# A nanobody against a Veillonella DUF3343 protein, side chain by side chain

The target was a DUF3343 domain-containing protein from Veillonella, possibly just one domain of it.

Target sequence: YYKSVRYYGFYCRRKFSEIIMDIVILFTSYYFADKTDKILTKEGLDFKLIPVPTEISDACGLAIRIKPELLTSVQQIMEENRISSSHIYYYEKGKKPILYK

Starting nanobody (VHH): EVKLVESGGGLVQPGGSLRLSCAASGSISSFYRVGWYRQTPGKQRDLVADIKSNGRTEYGDSVKGRFTISRDNTKNTVYLQMNSLKPEDTAVYYCYGKYSLRKPYWGQGTQVTVSS

Predicted complex (target, then binder):
Amino acid sequence: YYKSVRYYGFYCRRKFSEIIMDIVILFTSYYFADKTDKILTKEGLDFKLIPVPTEISDACGLAIRIKPELLTSVQQIMEENRISSSHIYYYEKGKKPILYK
Amino acid sequence: EVKLVESGGGLVQPGGSLRLSCAASGSISSFYRVGWYRQTPGKQRDLVADIKSNGRTEYGDSVKGRFTISRDNTKNTVYLQMNSLKPEDTAVYYCYGKYSLRKPYWGQGTQVTVSS
Repeated sequence: YYKSVRYYGFYCRRKFSEIIMDIVILFTSYYFADKTDKILTKEGLDFKLIPVPTEISDACGLAIRIKPELLTSVQQIMEENRISSSHIYYYEKGKKPILYK
Repeated sequence: EVKLVESGGGLVQPGGSLRLSCAASGSISSFYRVGWYRQTPGKQRDLVADIKSNGRTEYGDSVKGRFTISRDNTKNTVYLQMNSLKPEDTAVYYCYGKYSLRKPYWGQGTQVTVSS
């Protein structure tokens, strides 16, 4: 961003560039994605329900996107509700995803 | 094995202010809810305030407008600013954090006494 704007496009992103990539969790079914969305919304977790990013897959599907520090909480909540995920990635828009597990 | 340690309690006059701090041995930002409960002898713990990872806060009715919860992830700490303190606010204040739906993690508590 450029220097002409002291906070041009990336001023906040530069301040948070120390923060690693987000986590995207894919589900084995739309039912599990919907169930996760409802539970995490009720509990006040900071997440987004998104279409599976094209950097990860061209297939239709839903995923959730979270900050990495919430991964343990989300995994435990999913376990407590018997929600199955398929894959989990480190994700940044426009970059190749990195498989977490 | 996350540990929560409260500090900042003590004796204060009615109308005074205190700031409680809660430090975590793990990352405080990993809890999806963090906050404070308080307990007087012979009573159950009551919600004072909490803050969720989406930024939403909740306050007990008796403290609304007087207490403010905040979180500083860079210092790994949750704060409770207590203003306009009343004798009825005298209690042990417990920090808590949640990773899951089932079991919160509790600190050991810090005593707040509001008395002239």

The site combined a target loop, G44 to D46, with helical residues including E43 and a stretch from E69 to N81. It was rich in acidic side chains, interspersed with hydrophobic L45, L70 and I77. The binder's CDR2 met the loop, CDR3 lay toward target S73 and E80, and CDR1 reached from target E43 to E69.

All structures and binding effects here came from computation rather than experiment. Each candidate was made from the best design so far, called the baseline, and compared with it. Residues are numbered sequentially along each chain, not by an antibody scheme.

## CDR3 at the helix, CDR2 at the loop

The first candidate, Y99T+S100D, altered neighbors in CDR3. Y99 had hydrogen-bonded through its backbone to target S73, and S100 had a hydrogen bond to target E80. The pair was predicted to be severely damaging, and the binder could no longer be placed reliably. An aspartate beside E80 may have been repelled, although the loss of the tyrosine ring could also have mattered.

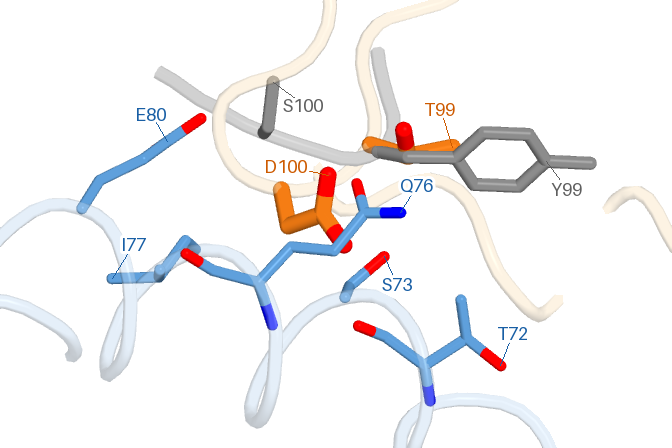
Y99T+S100D laid onto the baseline's pose, with old side chains in gray, new ones in orange, and target residues including S73, Q76 and E80 in blue. Dashes in these pictures mark polar contacts in a single prediction; the discussion ignores those that don't recur across predictions.

S53G+L101V shortened two side chains. S53 had rested against target L70 and hydrogen-bonded to the backbone of D46, while L101 lay against target E43 and I77 and bonded through its backbone to E80. This candidate underperformed badly in silico, with no dependable binding geometry. Glycine may have loosened CDR2, and valine may have lacked leucine's reach.

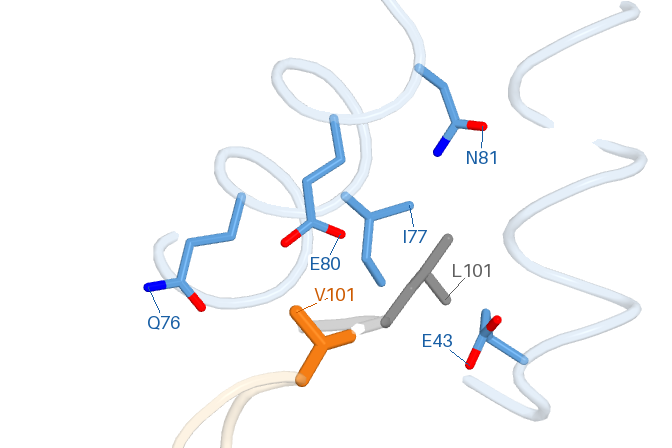
L101V among target E43, Q76, I77, E80 and N81.

K52H replaced a CDR2 lysine that leaned on target G44. The mutation was predicted to be tolerated, with essentially no change, and was not kept. Histidine preserved the G44 contact and hydrogen-bonded to the backbone of target E43, while binder R56 gained a bond to the backbone of target K42. The extra bonds may only have repaid the cost of displacing water.

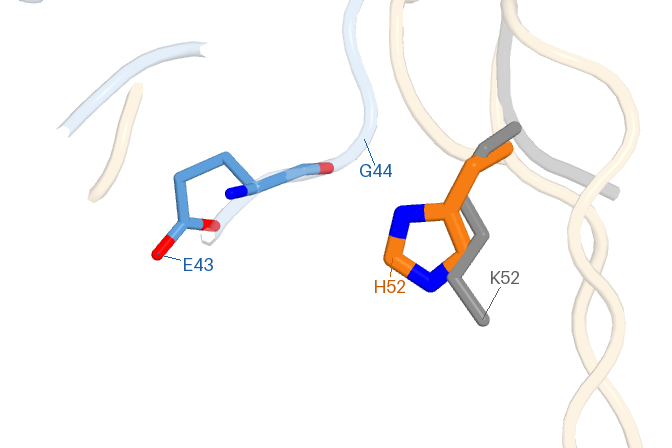
K52H beside target E43 and G44.

R33H+K52N+L101K involved all three CDRs. R33 had formed a salt bridge with target E43, K52 had met target G44, and L101 had contacted target E43, I77 and E80. The predicted damage was large, and no trustworthy pose emerged. Putting a charge next to hydrophobic I77 was one plausible cause, but the three effects could not be separated.

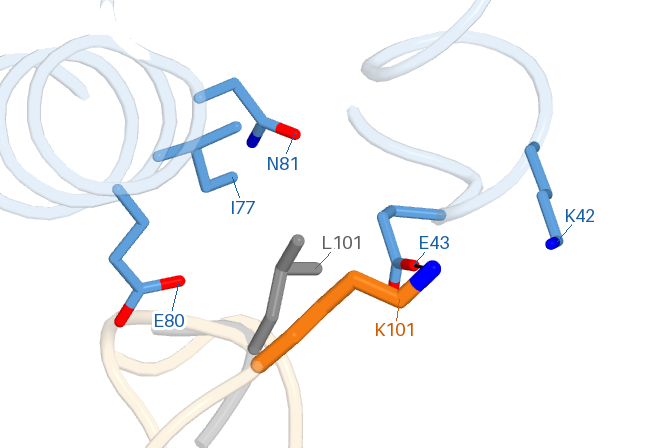
L101K near target E43, I77 and E80.

## CDR1 and the rim of the site

S29L+S30I+Y99L introduced three aliphatic side chains. S29 had only grazed target E69 and L70. S30 had hydrogen-bonded to the backbone of E69, and both S30 and Y99 used their own backbones to bond to target S73.

The combination outperformed the starting design in silico and became the baseline. L29 settled against E69, and I30 gave up the bond to that residue, but both backbone bonds to S73 survived. Binder L101 and R102 also made additional contact with target E80. Better packing may have outweighed the lost hydrogen bond, though no single mutation could be credited.

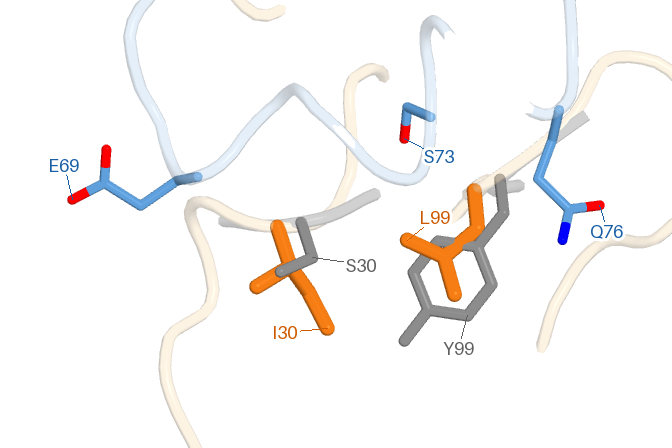
S30I and Y99L with target E69, S73 and Q76.

Next came R33K+K103T. R33 had supplied the salt bridge to target E43, whereas K103 in CDR3 had no consistent partner on the target. The pair was predicted to be advantageous and was carried forward. K33 only brushed E43, and T103 likewise found no lasting partner. The contacts did not explain the gain, but they suggested that this salt bridge was dispensable.

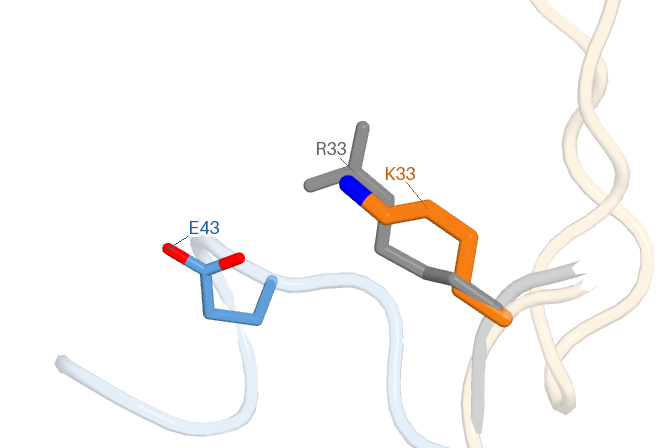
R33K next to target E43.

R56E reversed the charge of a CDR2 residue that lightly touched target T41 and K42. It underperformed in silico and was dropped. The glutamate made no stable contact, even with a lysine nearby. Target E43 and D46 may have made this neighborhood unwelcoming to another negative charge.

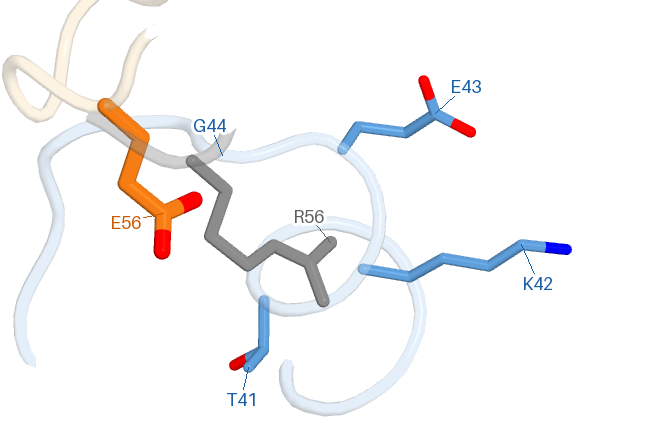
R56E near target T41, K42, E43 and G44.

I30R+F31W enlarged two CDR1 residues. I30 had bonded through its backbone to target S73, and F31 had skimmed target L70. The candidate fell far below the baseline in silico. R30 kept the backbone bond and binder K33 gained a salt bridge to target E43, but W31 made no persistent contact. Binder Y32 lost its packing against target S73, as did L99 against target T72 and Q76. The added bulk may have shifted the binder on the helix.

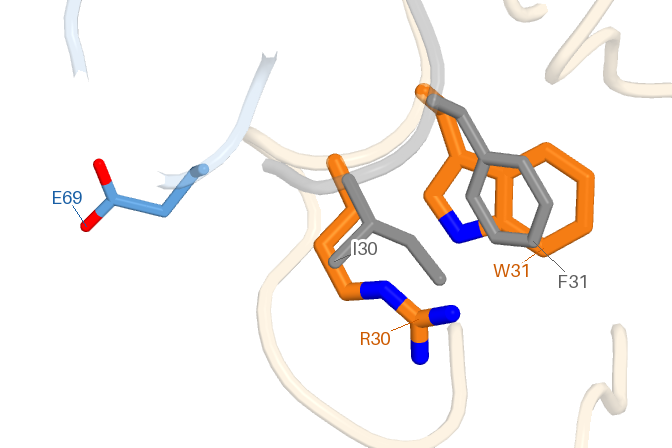
I30R+F31W with target E69.

L29F+I30R+S53N changed the leucine lying against target E69, the isoleucine bonded to target S73, and the serine between target D46 and L70. Together these were predicted to be highly damaging, leaving the binder's position unresolved. Arginine at position 30 had now appeared in two poor candidates, but never alone, and crowding at position 53 was also plausible.

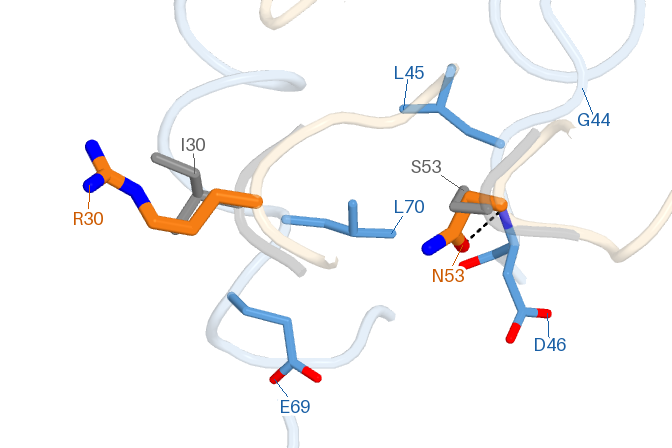
S53N and I30R with target G44 to D46, E69 and L70.

## Around the target's G44 to D46 loop

In N54D+K98N, the original N54 had nestled against target G44 and D46, sharing a backbone-to-backbone hydrogen bond with G44. K98 had made only glancing contact with target S73. The pair underperformed by a wide margin in silico, yet the new residues kept the same contacts. Electrostatics offered a likely reason: the binder gained a negative charge beside D46 and lost a positive one near an acidic surface.

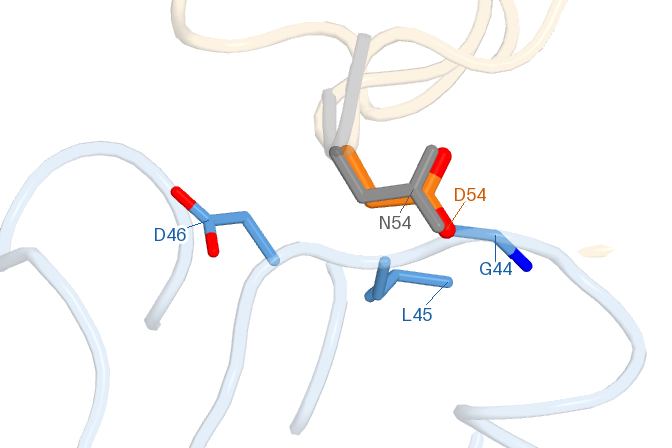
N54D against target G44, L45 and D46.

N54S+L99N replaced that same loop-facing asparagine along with L99, which lay across target T72, S73 and Q76 and bonded through its backbone to S73. The prediction was again strongly damaging, with no well-defined complex. Serine may have covered too little of the loop, while asparagine offered the helix less nonpolar surface than leucine had.

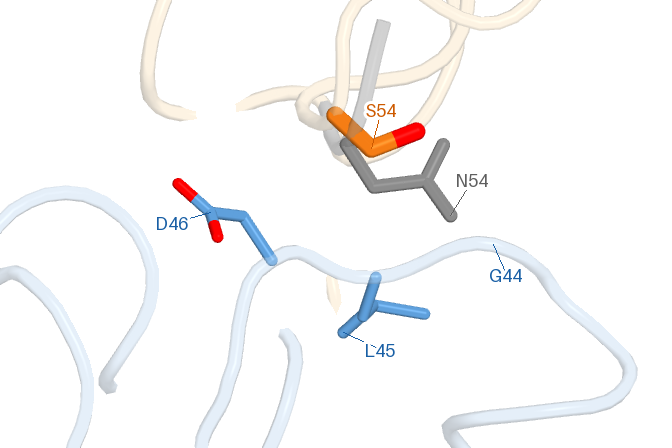
N54S laid onto the baseline's pose, beside target G44, L45 and D46.

Y32P+S53F exchanged a tyrosine that contacted target E43, L45, S73 and I77, plus the serine bonded to the backbone of target D46. In silico, the result greatly underperformed the baseline, and no reliable arrangement was found. Proline removed a ring spanning the site and could have distorted CDR1. Phenylalanine could not replace serine's hydroxyl and may have been too large.

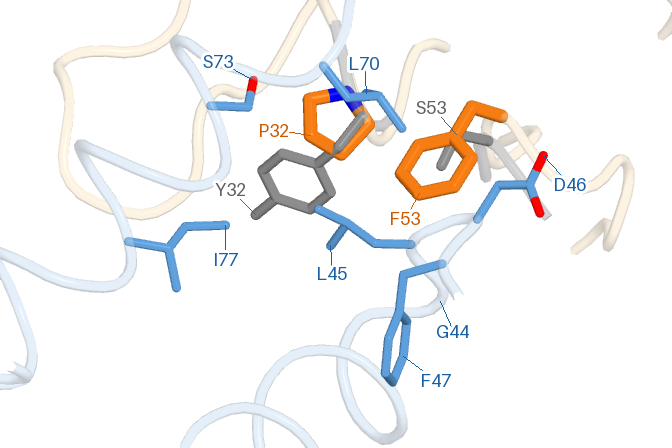
Y32P+S53F laid onto the baseline's pose, with target G44 to F47, L70, S73 and I77.

F31I+S53V+L99T installed three beta-branched residues. F31 had been in faint contact with target L70, S53 had engaged target D46 and L70, and L99 had covered target T72, S73 and Q76. The set was predicted to be very damaging and gave no credible pose. Valine is fairly small but has no hydroxyl, so a lost bond to D46 may have contributed.

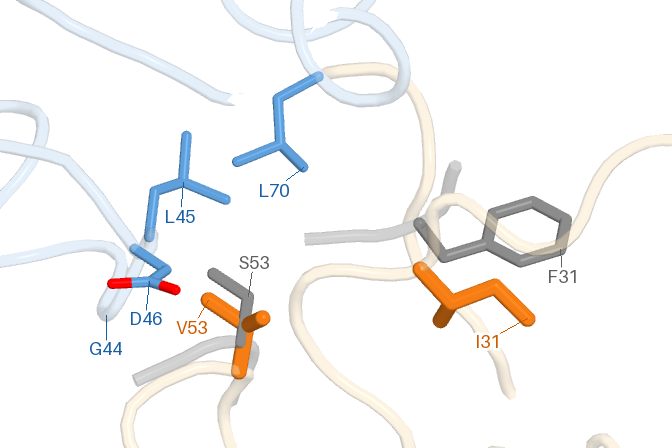
S53V and F31I near target G44, L45, D46 and L70.

F31M+N54Y paired a change at the fringe of target L70 with one at the asparagine touching target G44 and D46. It underperformed heavily in silico, and the binding mode became uncertain. A position so close to the target's backbone may have had no room for tyrosine, though methionine's share was unknown.

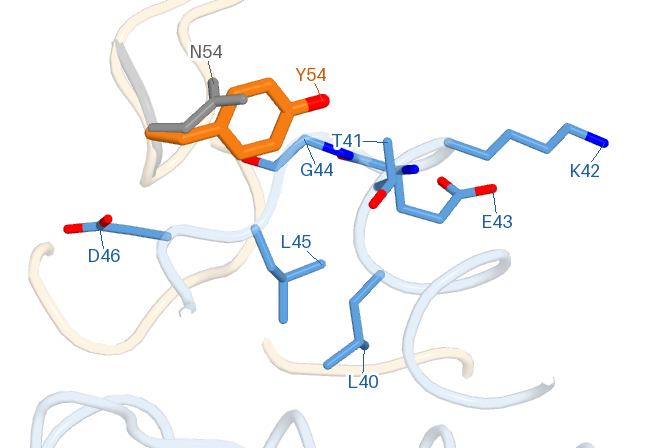
N54Y laid onto the baseline's pose, alongside target L40 to D46.

## Along the helical face, E69 to E80

L29P+L99S+L101A removed three leucines. L29 had met target E69, L99 had spanned target T72, S73 and Q76, and L101 had pressed against target E43, I77 and E80. Severe damage was predicted, with no settled placement of the binder. The smaller side chains probably surrendered too much packing, and proline may also have strained CDR1.

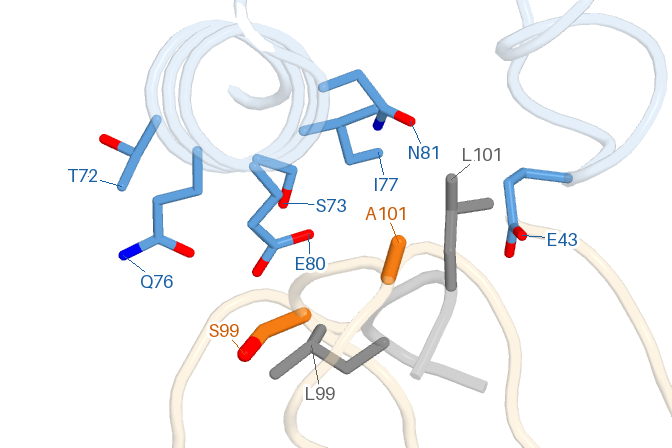
L101A and L99S with target residues including E43, T72, Q76, I77 and E80.

L101Y+R102G put a ring in place of the leucine beside target E43, I77 and E80, and removed an arginine side chain resting on E80. This candidate trailed the baseline by a long way in silico and yielded no convincing pose. Tyrosine may have overfilled the leucine's space, while glycine removed a complementary charge and could have made CDR3 too flexible.

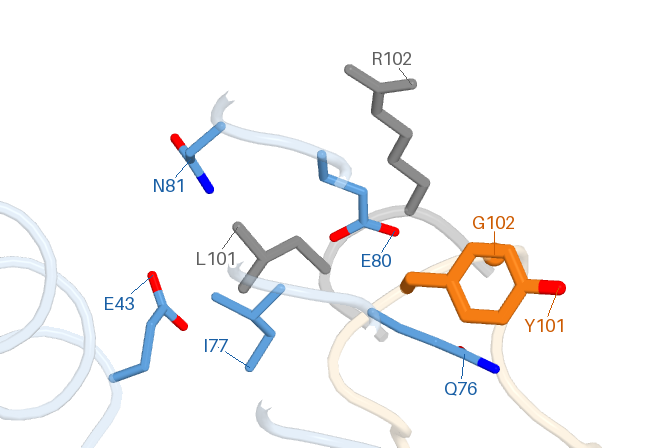
L101Y+R102G laid onto the baseline's pose, near target E43, I77 and E80.

F31L changed only the CDR1 phenylalanine that just reached target L70. It was predicted to be advantageous and was kept. L31 had no sustained target contact itself, but binder Y32 regained a hydrogen bond to target E43, K33 formed a salt bridge with E43, and S100 added a hydrogen bond to target Q76. The benefit seemed indirect, perhaps from a better-seated CDR1. Tryptophan, isoleucine and methionine had been tried here only alongside other mutations, so their own effects remained unknown.

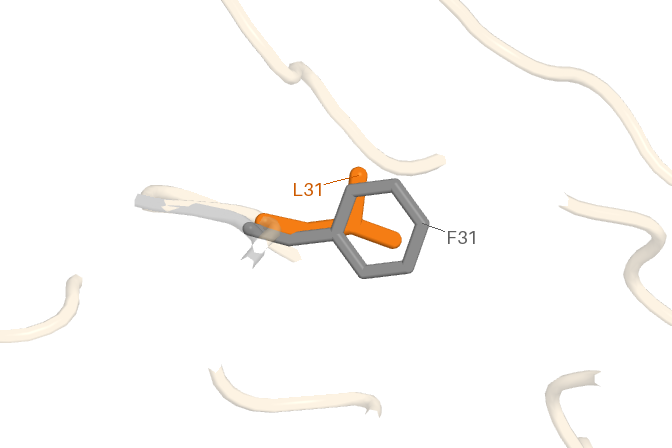
F31L, with no target residue close enough to be drawn.

## The whole interface

The best design carried S29L+S30I+F31L+R33K+Y99L+K103T. It far outperformed the starting nanobody in silico, and its interface was predicted with moderate confidence.

Final sequence: EVKLVESGGGLVQPGGSLRLSCAASGSILILYKVGWYRQTPGKQRDLVADIKSNGRTEYGDSVKGRFTISRDNTKNTVYLQMNSLKPEDTAVYYCYGKLSLRTPYWGQGTQVTVSS

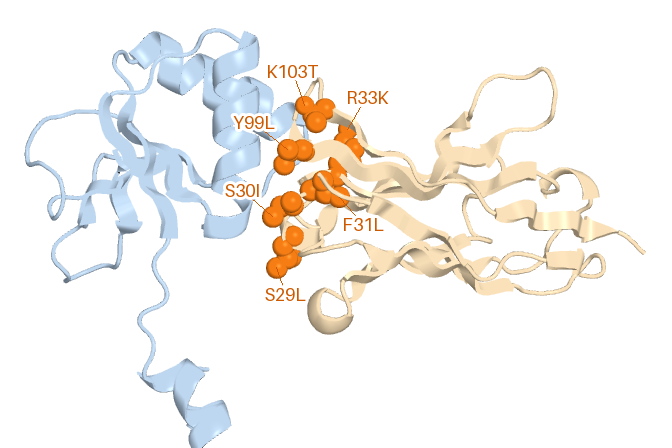
The final complex, with the target in pale blue, the binder in pale orange, and side chains that differ from the start as orange spheres.

Along the target's helical face, the predictions favored medium-sized aliphatic side chains: binder L29 against target E69, L99 against T72 and Q76, and L101 against E43 and I77. Backbone hydrogen bonds tied binder I30 and L99 to target S73, and L101 and R102 to target E80. The small, polar binder S100 bonded to Q76 and E80, while aromatic Y32 bridged target E43, L45, S73 and I77.

At the target loop, they favored compact, neutral, polar residues. Binder S53 and N54 hydrogen-bonded to the target's backbone, with either lysine or histidine acceptable at position 52. Away from the closest packing, leucine was preferred to phenylalanine at binder position 31. K33 could pair with target E43, although that salt bridge did not by itself signal a better design.

The predictions argued against adding acidic residues at binder positions 54, 56 or 100, enlarging positions 30 and 31 together, shrinking the interface leucines, or replacing Y32, S53, N54 or L101. Apart from R56E, these warnings came from combined mutations, so they were less certain for any one position. Overall, the predictions favored a binder that laid leucines along the helix, fitted small polar residues to the loop, and brought no extra negative charge to an already acidic site.